The target is a cold-shock protein from Pseudomonas, or possibly one domain of it. The site spans several strands and their neighbouring loops, and the binder is an antibody Fv.

Target sequence: MEKLTGTIKSFTVETSFRGSDYEAVVTPDNGGPDIKIKGSNLNPSLKPGEKVTYLTTTDPKGNRYYTLNS

Starting design: VH: EVQLVESGGALVQPGRSLRLSCAASGFTFSNITMHWVRQAPGKGLEWVSGIHWLLGKTGYADSVKGRFTISRDNAKNSLYLQVNSLRAEDTALYYCVKENDFYTYSGLSVKYFEYWGQGTLVTVSS VL: DIVMTQFPLSLPVTPGEPASISCRSSQSLLSINDLNKLDWYLQKPGQSPQLLIYLASNRYSGVPDRFSGSGSGTDFTLKISRVEAEDVGVYYCMQSYDGFTFGQGTRLEIK

Backbone model:
Amino acid sequence: MEKLTGTIKSFTVETSFRGSDYEAVVTPDNGGPDIKIKGSNLNPSLKPGEKVTYLTTTDPKGNRYYTLNS
Amino acid sequence: EVQLVESGGALVQPGRSLRLSCAASGFTFSNITMHWVRQAPGKGLEWVSGIHWLLGKTGYADSVKGRFTISRDNAKNSLYLQVNSLRAEDTALYYCVKENDFYTYSGLSVKYFEYWGQGTLVTVSS
Amino acid sequence: DIVMTQFPLSLPVTPGEPASISCRSSQSLLSINDLNKLDWYLQKPGQSPQLLIYLASNRYSGVPDRFSGSGSGTDFTLKISRVEAEDVGVYYCMQSYDGFTFGQGTRLEIK
Repeated sequence: MEKLTGTIKSFTVETSFRGSDYEAVVTPDNGGPDIKIKGSNLNPSLKPGEKVTYLTTTDPKGNRYYTLNS
Repeated sequence: EVQLVESGGALVQPGRSLRLSCAASGFTFSNITMHWVRQAPGKGLEWVSGIHWLLGKTGYADSVKGRFTISRDNAKNSLYLQVNSLRAEDTALYYCVKENDFYTYSGLSVKYFEYWGQGTLVTVSS
Repeated sequence: DIVMTQFPLSLPVTPGEPASISCRSSQSLLSINDLNKLDWYLQKPGQSPQLLIYLASNRYSGVPDRFSGSGSGTDFTLKISRVEAEDVGVYYCMQSYDGFTFGQGTRLEIK
């Protein structure tokens, strides 16, 4: 599992008493195109311009996903 | 085996209060969001309230806000619903409901109502 | 508030024939994570509700494959490919996108 870094371009949440679903648009530090990272967390609170660490994860079928590591 | 056993339902006059309880077993209660759902006799299902396992945050249906209070005691594996200022329209069988919550490989939370108890009957009659 | 509407409210079916139940929401149930927050429950006579389908199309463990769910956004369908006597009961859809709201229920009966 490789740790990667980037900068938040946008961060959108849908919140309930059960936590939040989110979509982050991240500009990778490695110079690649912006990526969308979707996830669920209890109280996500990221803002444009913040630095983040993210991971690449592969499921048993070989599909690749990005997940936030913060 | 998951078990949810509700108690505390009774016949009461309008304006009175009751405390409903749900004894849970067969799973790690402290890691699970719990709910109350009710069903008036011969009617459909209505979500009443829920309480998150970690944050203690609560949700309520508009019809019960300010009158009902959900709580939990993780040491006793118990869920509670304090039902105050009862009205005739609160007459229902009240179910204790266990949510299941798991994460996909992509980090998405998937939630649904997995197990329901047998219910405890509240009757509000003048 | 999201309004959930089921069709039909009463569904008499001949055993062995298919059944189809529709559920419509007043607004889209598709989350920011592209999950349709719509579940289906069955309440058999004298029993507590039981989960059949979650997130529009996923069968819960132990649910026979004659049950299938489909749809997205505002329009959802539960299908039973061949109705059996044990399928009698009231079927409810429920949205969990914003709060929790059940449809009115569809009573499935053997005629």

Binder residues carry H: (heavy chain) or L: (light chain), target residues have no prefix, and numbering is sequential along each chain. All structures and binding outcomes are computed, not measured. Each variant is made from, and compared with, the best design so far, called the reference.

## Variant 1

H:Y105 rests against D59 and P60, while H:L55 grazes L42 and N43, and L:S31 grazes E14 and D21. Are H:L55→R, H:Y105→A and L:S31→F predicted to strengthen binding?

Prediction: No, it is far weaker. No reliable pose emerges. Losing the tyrosine ring may contribute, but the edits cannot be separated.

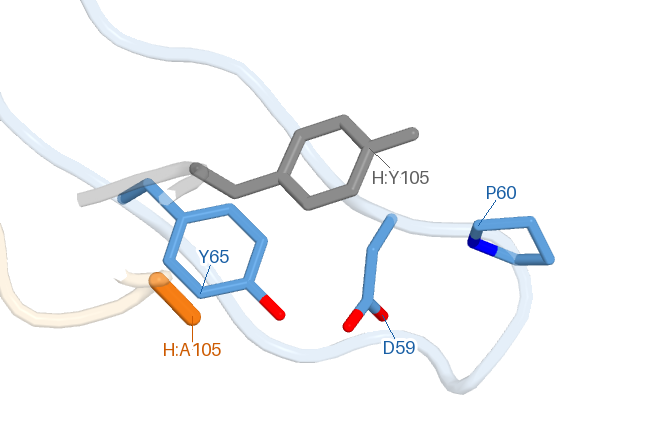
H:Y105→A near D59, P60 and Y65, with the old side chain gray, the new one orange and target residues blue. Dashes in these pictures mark polar contacts in a single prediction; some don't hold up in repeat predictions, and the text doesn't count them.

## Variant 2

H:Y103 lies against S40, H:G107 hydrogen-bonds to it backbone to backbone, and L:S96 brushes R18. Should we expect worse binding from H:Y103→L, H:G107→I and L:S96→R?

Prediction: Yes, far worse. The pose is uncertain; a branched residue replacing glycine could distort the backbone pairing.

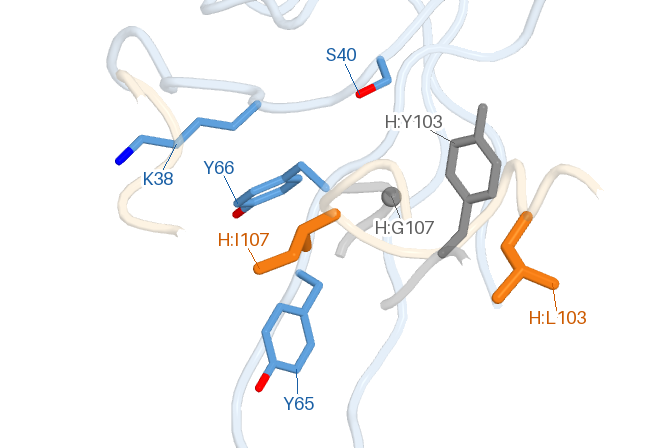
H:G107→I and H:Y103→L near K38, S40 and Y65.

## Variant 3

H:K111, in CDR-H3, leans on R18. Would H:K111→G make modelled binding weaker or stronger?

Prediction: Much weaker. Glycine hardly reaches R18, and H:Y105 loses D59. A side chain here probably supports both R18 and the binder's loop shape.

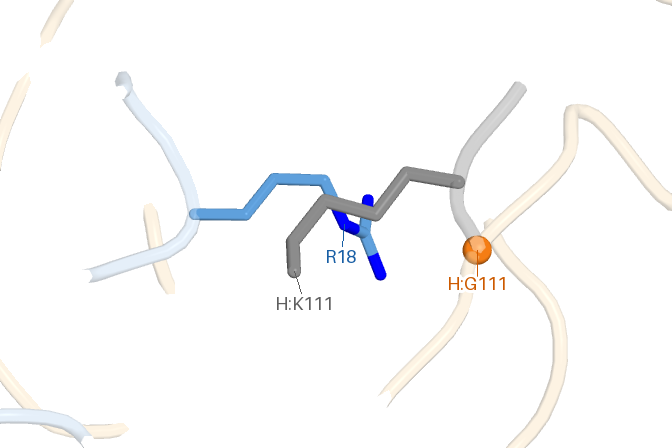
H:K111→G beside R18.

## Variant 4

H:E99 forms a salt bridge with R18, the H:S109 backbone bonds to S40, and L:S31 skims E14 and D21. Would H:E99→D, H:S109→R and L:S31→D be preferred over the reference?

Prediction: No, the reference binds far better. No dependable pose results. The shorter acid may miss R18, and L:D31 may be repelled by the target's acids.

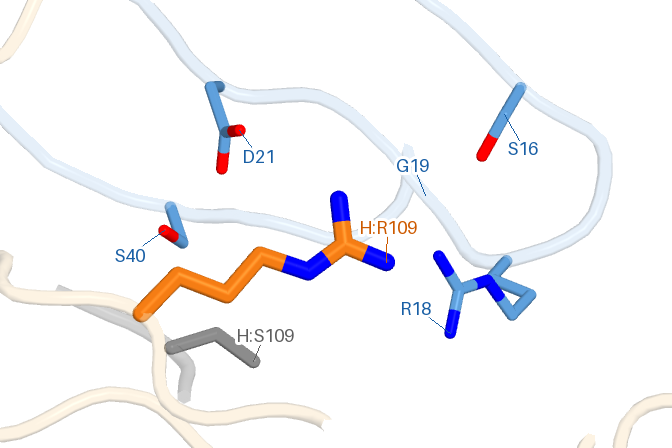
H:S109→R laid onto the reference pose, near R18, D21 and S40.

## Variant 5

H:E99 pairs with R18, which L:S96 only brushes. Do H:E99→K and L:S96→G give a stronger predicted binder?

Prediction: No, a far weaker one. The complex is poorly defined, plausibly because lysine turns attraction to R18 into repulsion.

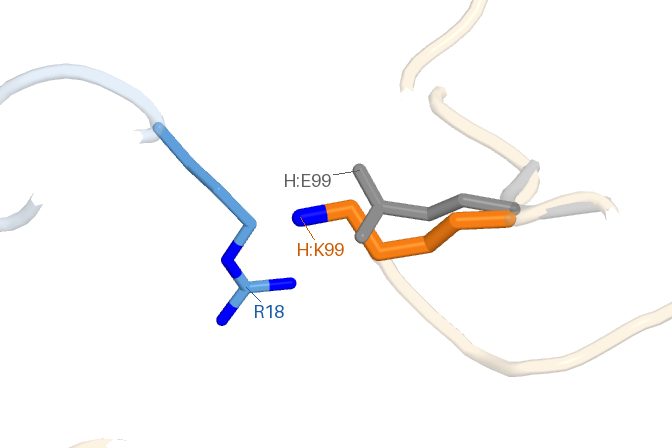
H:E99→K laid onto the reference pose, beside R18.

## Variant 6

H:K57, in CDR-H2, lies against F17, and L:Y97, in CDR-L3, touches and hydrogen-bonds to E14. Are H:K57→R and L:Y97→R expected to worsen binding?

Prediction: No, it improves, and both edits carry forward. H:R57 keeps the F17 contact and hydrogen-bonds to N43 and the backbones of F17 and L42. L:R97 forms a salt bridge with E14, and H:H52 gains contact with L42. Arginine's several donors seem to suit the loops, and its charge the acid, though neither edit is tested alone.

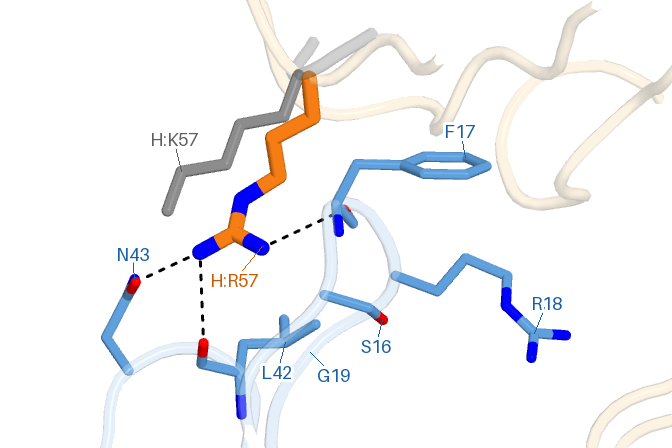
H:K57→R near F17, L42 and N43.

## Variant 7

L:I32, in CDR-L1, nestles among T12, E14, D21, Y22 and E23, its backbone bonding to E14 and K38. H:G50 grazes F17, and H:S106 meets Y65. Would H:G50→Y, H:S106→Y and L:I32→E weaken or strengthen computed binding?

Prediction: Weaken it greatly. No pose is trustworthy. Glutamate probably suits the acidic patch badly, and the tyrosines may crowd the interface.

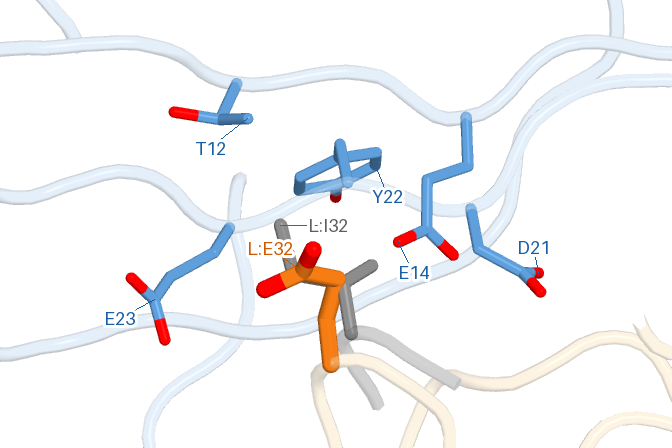
L:I32→E laid onto the reference pose, near E14, D21 and E23.

## Variant 8

H:G59 skims F17, H:Y105 covers D59 and P60, and H:L108 rests on K38 and G39. Would H:G59→L, H:Y105→S and H:L108→P be favored?

Prediction: No, the reference binds better. H:L59 settles against F17 while H:W47 loses it, proline keeps the leucine's contacts, and H:S105 makes no lasting contact. The missing ring and rearranged packing are plausible costs.

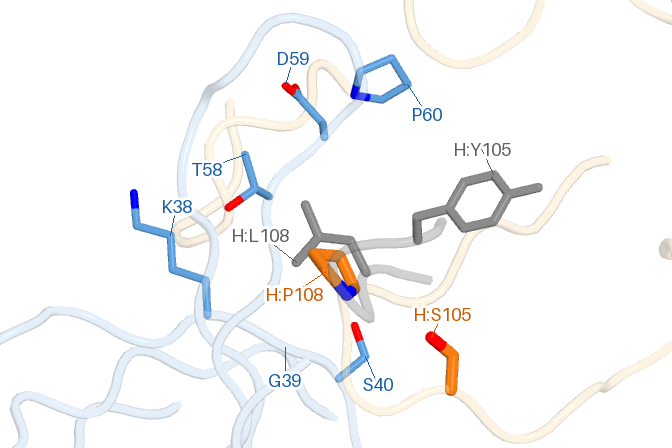
H:L108→P and H:Y105→S near K38, G39, D59 and P60.

## Variant 9

H:T33, in CDR-H1, contacts R18, and H:R57 bonds to F17, L42 and N43. Is stronger binding predicted with H:T33→Y and H:R57→M?

Prediction: No, weaker. H:Y33 contacts F17 and R18 and bonds to their backbones, but methionine only brushes F17, and H:W47 and H:H52 lose packing. Those losses and the missing arginine bonds probably outweigh the gains.

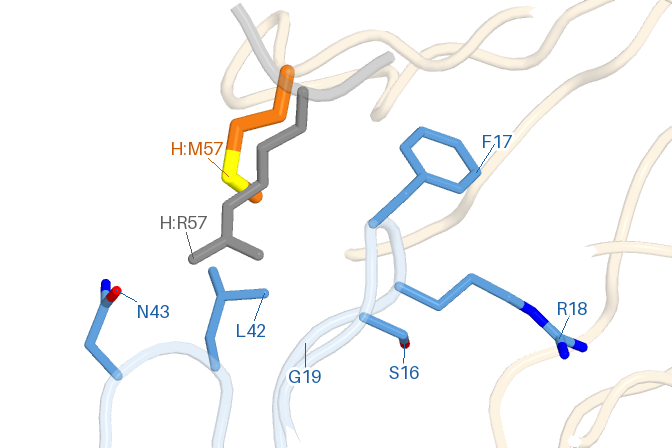
H:R57→M near F17, L42 and N43.

## Variant 10

H:T58 grazes F17, and L:I32 sits in the patch around E14 and Y22. Should modelled binding suffer from H:T58→Y and L:I32→H?

Prediction: Yes, it is worse. H:Y58 stays peripheral. Histidine touches V13 and E14 and bonds to the latter, but leaves T12, D21, Y22 and E23, suggesting a poorer fit.

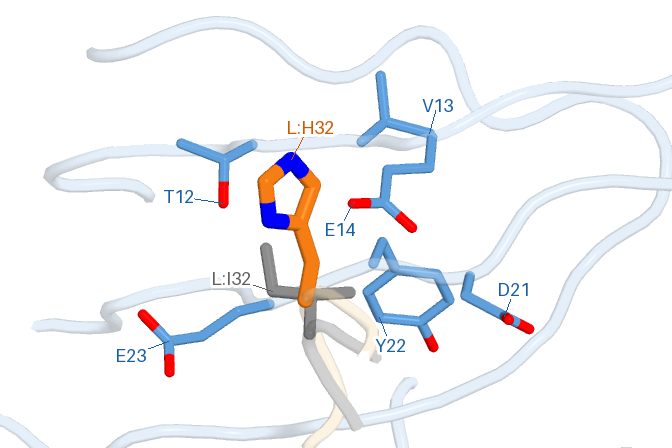
L:I32→H near V13, E14, D21 and Y22.

## Variant 11

H:G50 lies just within reach of F17, and L:I32 occupies the same strand patch. Would H:G50→K and L:I32→L lower or raise predicted affinity?

Prediction: Lower it sharply. Without a reliable pose, contacts cannot explain this. Lysine may crowd F17, or leucine's different branching may fit poorly.

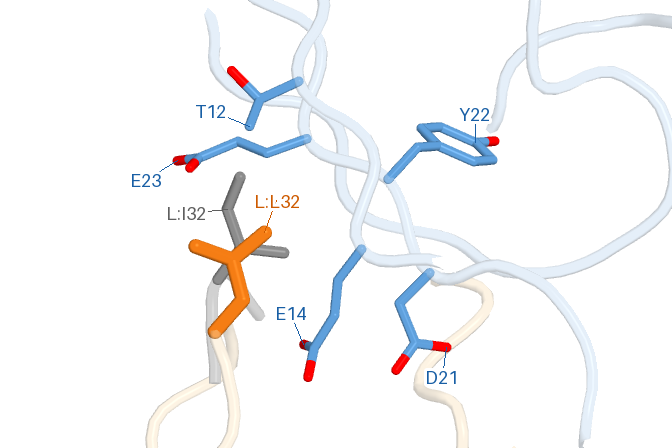
L:I32→L near T12, E14, D21 and Y22.

## Variant 12

L:S31 skims E14 and D21, while L:F100, in CDR-L3, presses against F17 and R18. Would L:S31→F and L:F100→Y be preferable to the reference?

Prediction: No, the reference binds better. L:F31 gains packing against E14 and D21, but L:Y100 trades its packing for a hydrogen bond to R18. H:W47 loses F17, and H:H52 and H:R57 lose their hold on L42. The added hydroxyl may unsettle the pocket around F17.

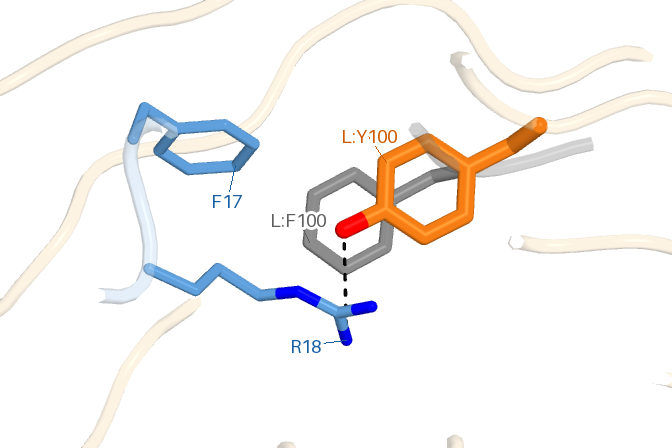
L:F100→Y beside F17 and R18.

## Variant 13

H:S109 bonds to S40 through its backbone, and L:N33 touches D21 and bonds to the G39 backbone. Is a stronger binder expected from H:S109→V and L:N33→R?

Prediction: No, a far weaker one. Its placement is uncertain. Arginine may be too long for the asparagine's niche, though valine could also strain CDR-H3.

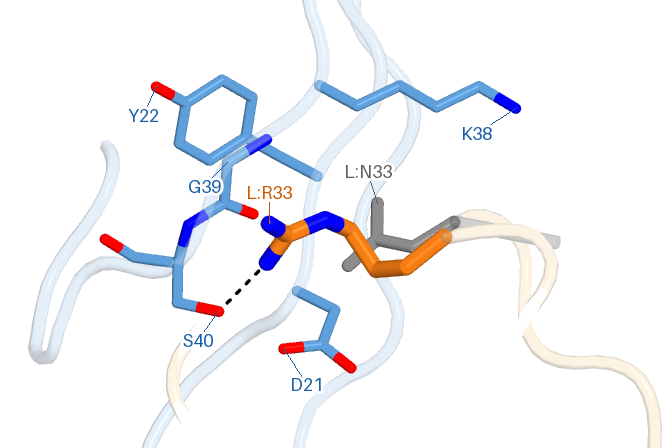
L:N33→R near D21, K38 and G39.

## Variant 14

H:S109 bonds to S40, H:K111 leans on R18, and L:I32 contacts the strand patch. Should H:S109→L, H:K111→Q and L:I32→V worsen computed binding?

Prediction: No, it improves, and all three edits join the reference. H:L109 keeps the backbone bond, and H:Q111 keeps its packing while adding a hydrogen bond to the R18 backbone. L:V32 gives up E23 and the K38 bond, but L:N33 and L:D34 now rest against K38. The new bond and closer CDR-L1 packing may both help, with no single edit isolated.

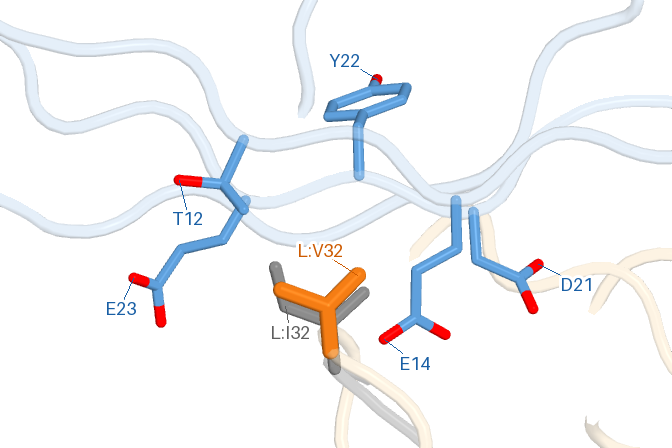
L:I32→V near T12, E14, D21 and Y22.

## Variant 15

L:N33 now touches D21 and K38 and hydrogen-bonds to D21, S40 and the G39 backbone. Would L:N33→D make predicted binding weaker or stronger?

Prediction: Far weaker. No convincing pose remains. Aspartate is similar in size, so the likely causes are the lost hydrogen-bond donor and a negative charge beside D21.

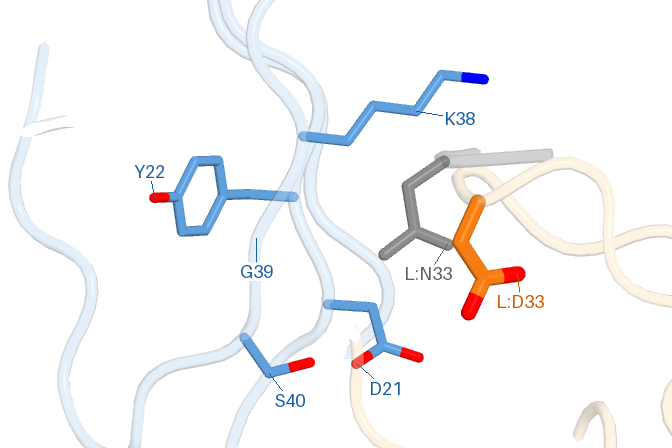
L:N33→D near D21, G39 and S40.

## Variant 16

H:L108, in CDR-H3, rests on K38 and G39. Would H:L108→K be preferred over the reference?

Prediction: Yes, it binds better and is kept. Lysine only grazes K38, G39 and S40, so the contacts do not explain the gain.

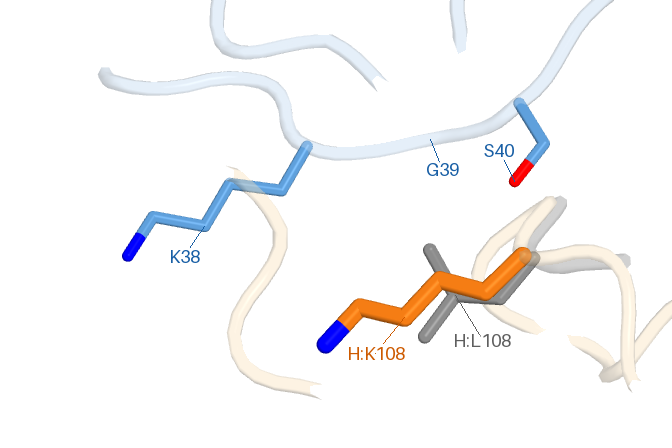
H:L108→K near K38, G39 and S40.

## What the target wants

Variant 16 is the best overall, with a confidently modelled interface and far better predicted binding than the start. It carries H:K57→R, H:L108→K, H:S109→L, H:K111→Q, L:I32→V and L:Y97→R.

Final design: VH: EVQLVESGGALVQPGRSLRLSCAASGFTFSNITMHWVRQAPGKGLEWVSGIHWLLGRTGYADSVKGRFTISRDNAKNSLYLQVNSLRAEDTALYYCVKENDFYTYSGKLVQYFEYWGQGTLVTVSS VL: DIVMTQFPLSLPVTPGEPASISCRSSQSLLSVNDLNKLDWYLQKPGQSPQLLIYLASNRYSGVPDRFSGSGSGTDFTLKISRVEAEDVGVYYCMQSRDGFTFGQGTRLEIK

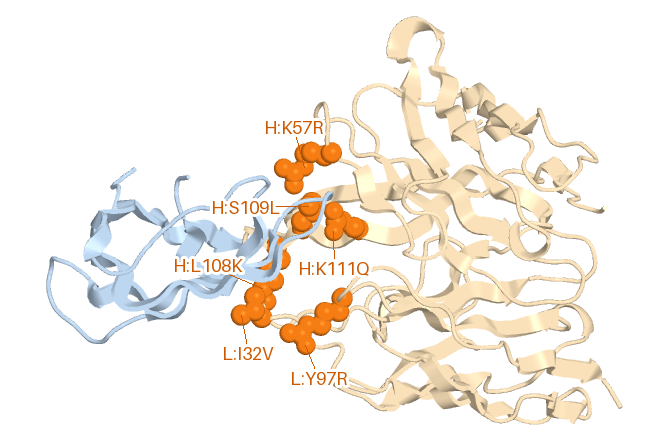
The final complex, with the target pale blue, the binder pale orange and side chains changed from the start as orange spheres.

The predictions favor enclosing F17 and R18 with the aromatic H:W47, H:H52 and L:F100, and pairing R18 with glutamate at H:99. Long hydrogen-bond donors, arginine at H:57 and glutamine at H:111, reach that loop's backbone. In CDR-H3, the backbone at H:107 and H:109 holds S40, while H:Y105 covers D59 and P60.

Around the acidic E14 and D21, they favor positive L:R97 and L:K37, a compact branched hydrophobic residue at L:32 and a neutral amide at L:33. Nearby, L:D34 pairs with K38.

The clearest things to avoid, each tested alone, are glycine at H:111 and aspartate at L:33. Less directly, the predictions for combined edits argue against changing H:E99, enlarging H:G50 or H:G107, removing the H:Y105 ring, adding a hydroxyl to L:F100, or putting a polar residue at L:32.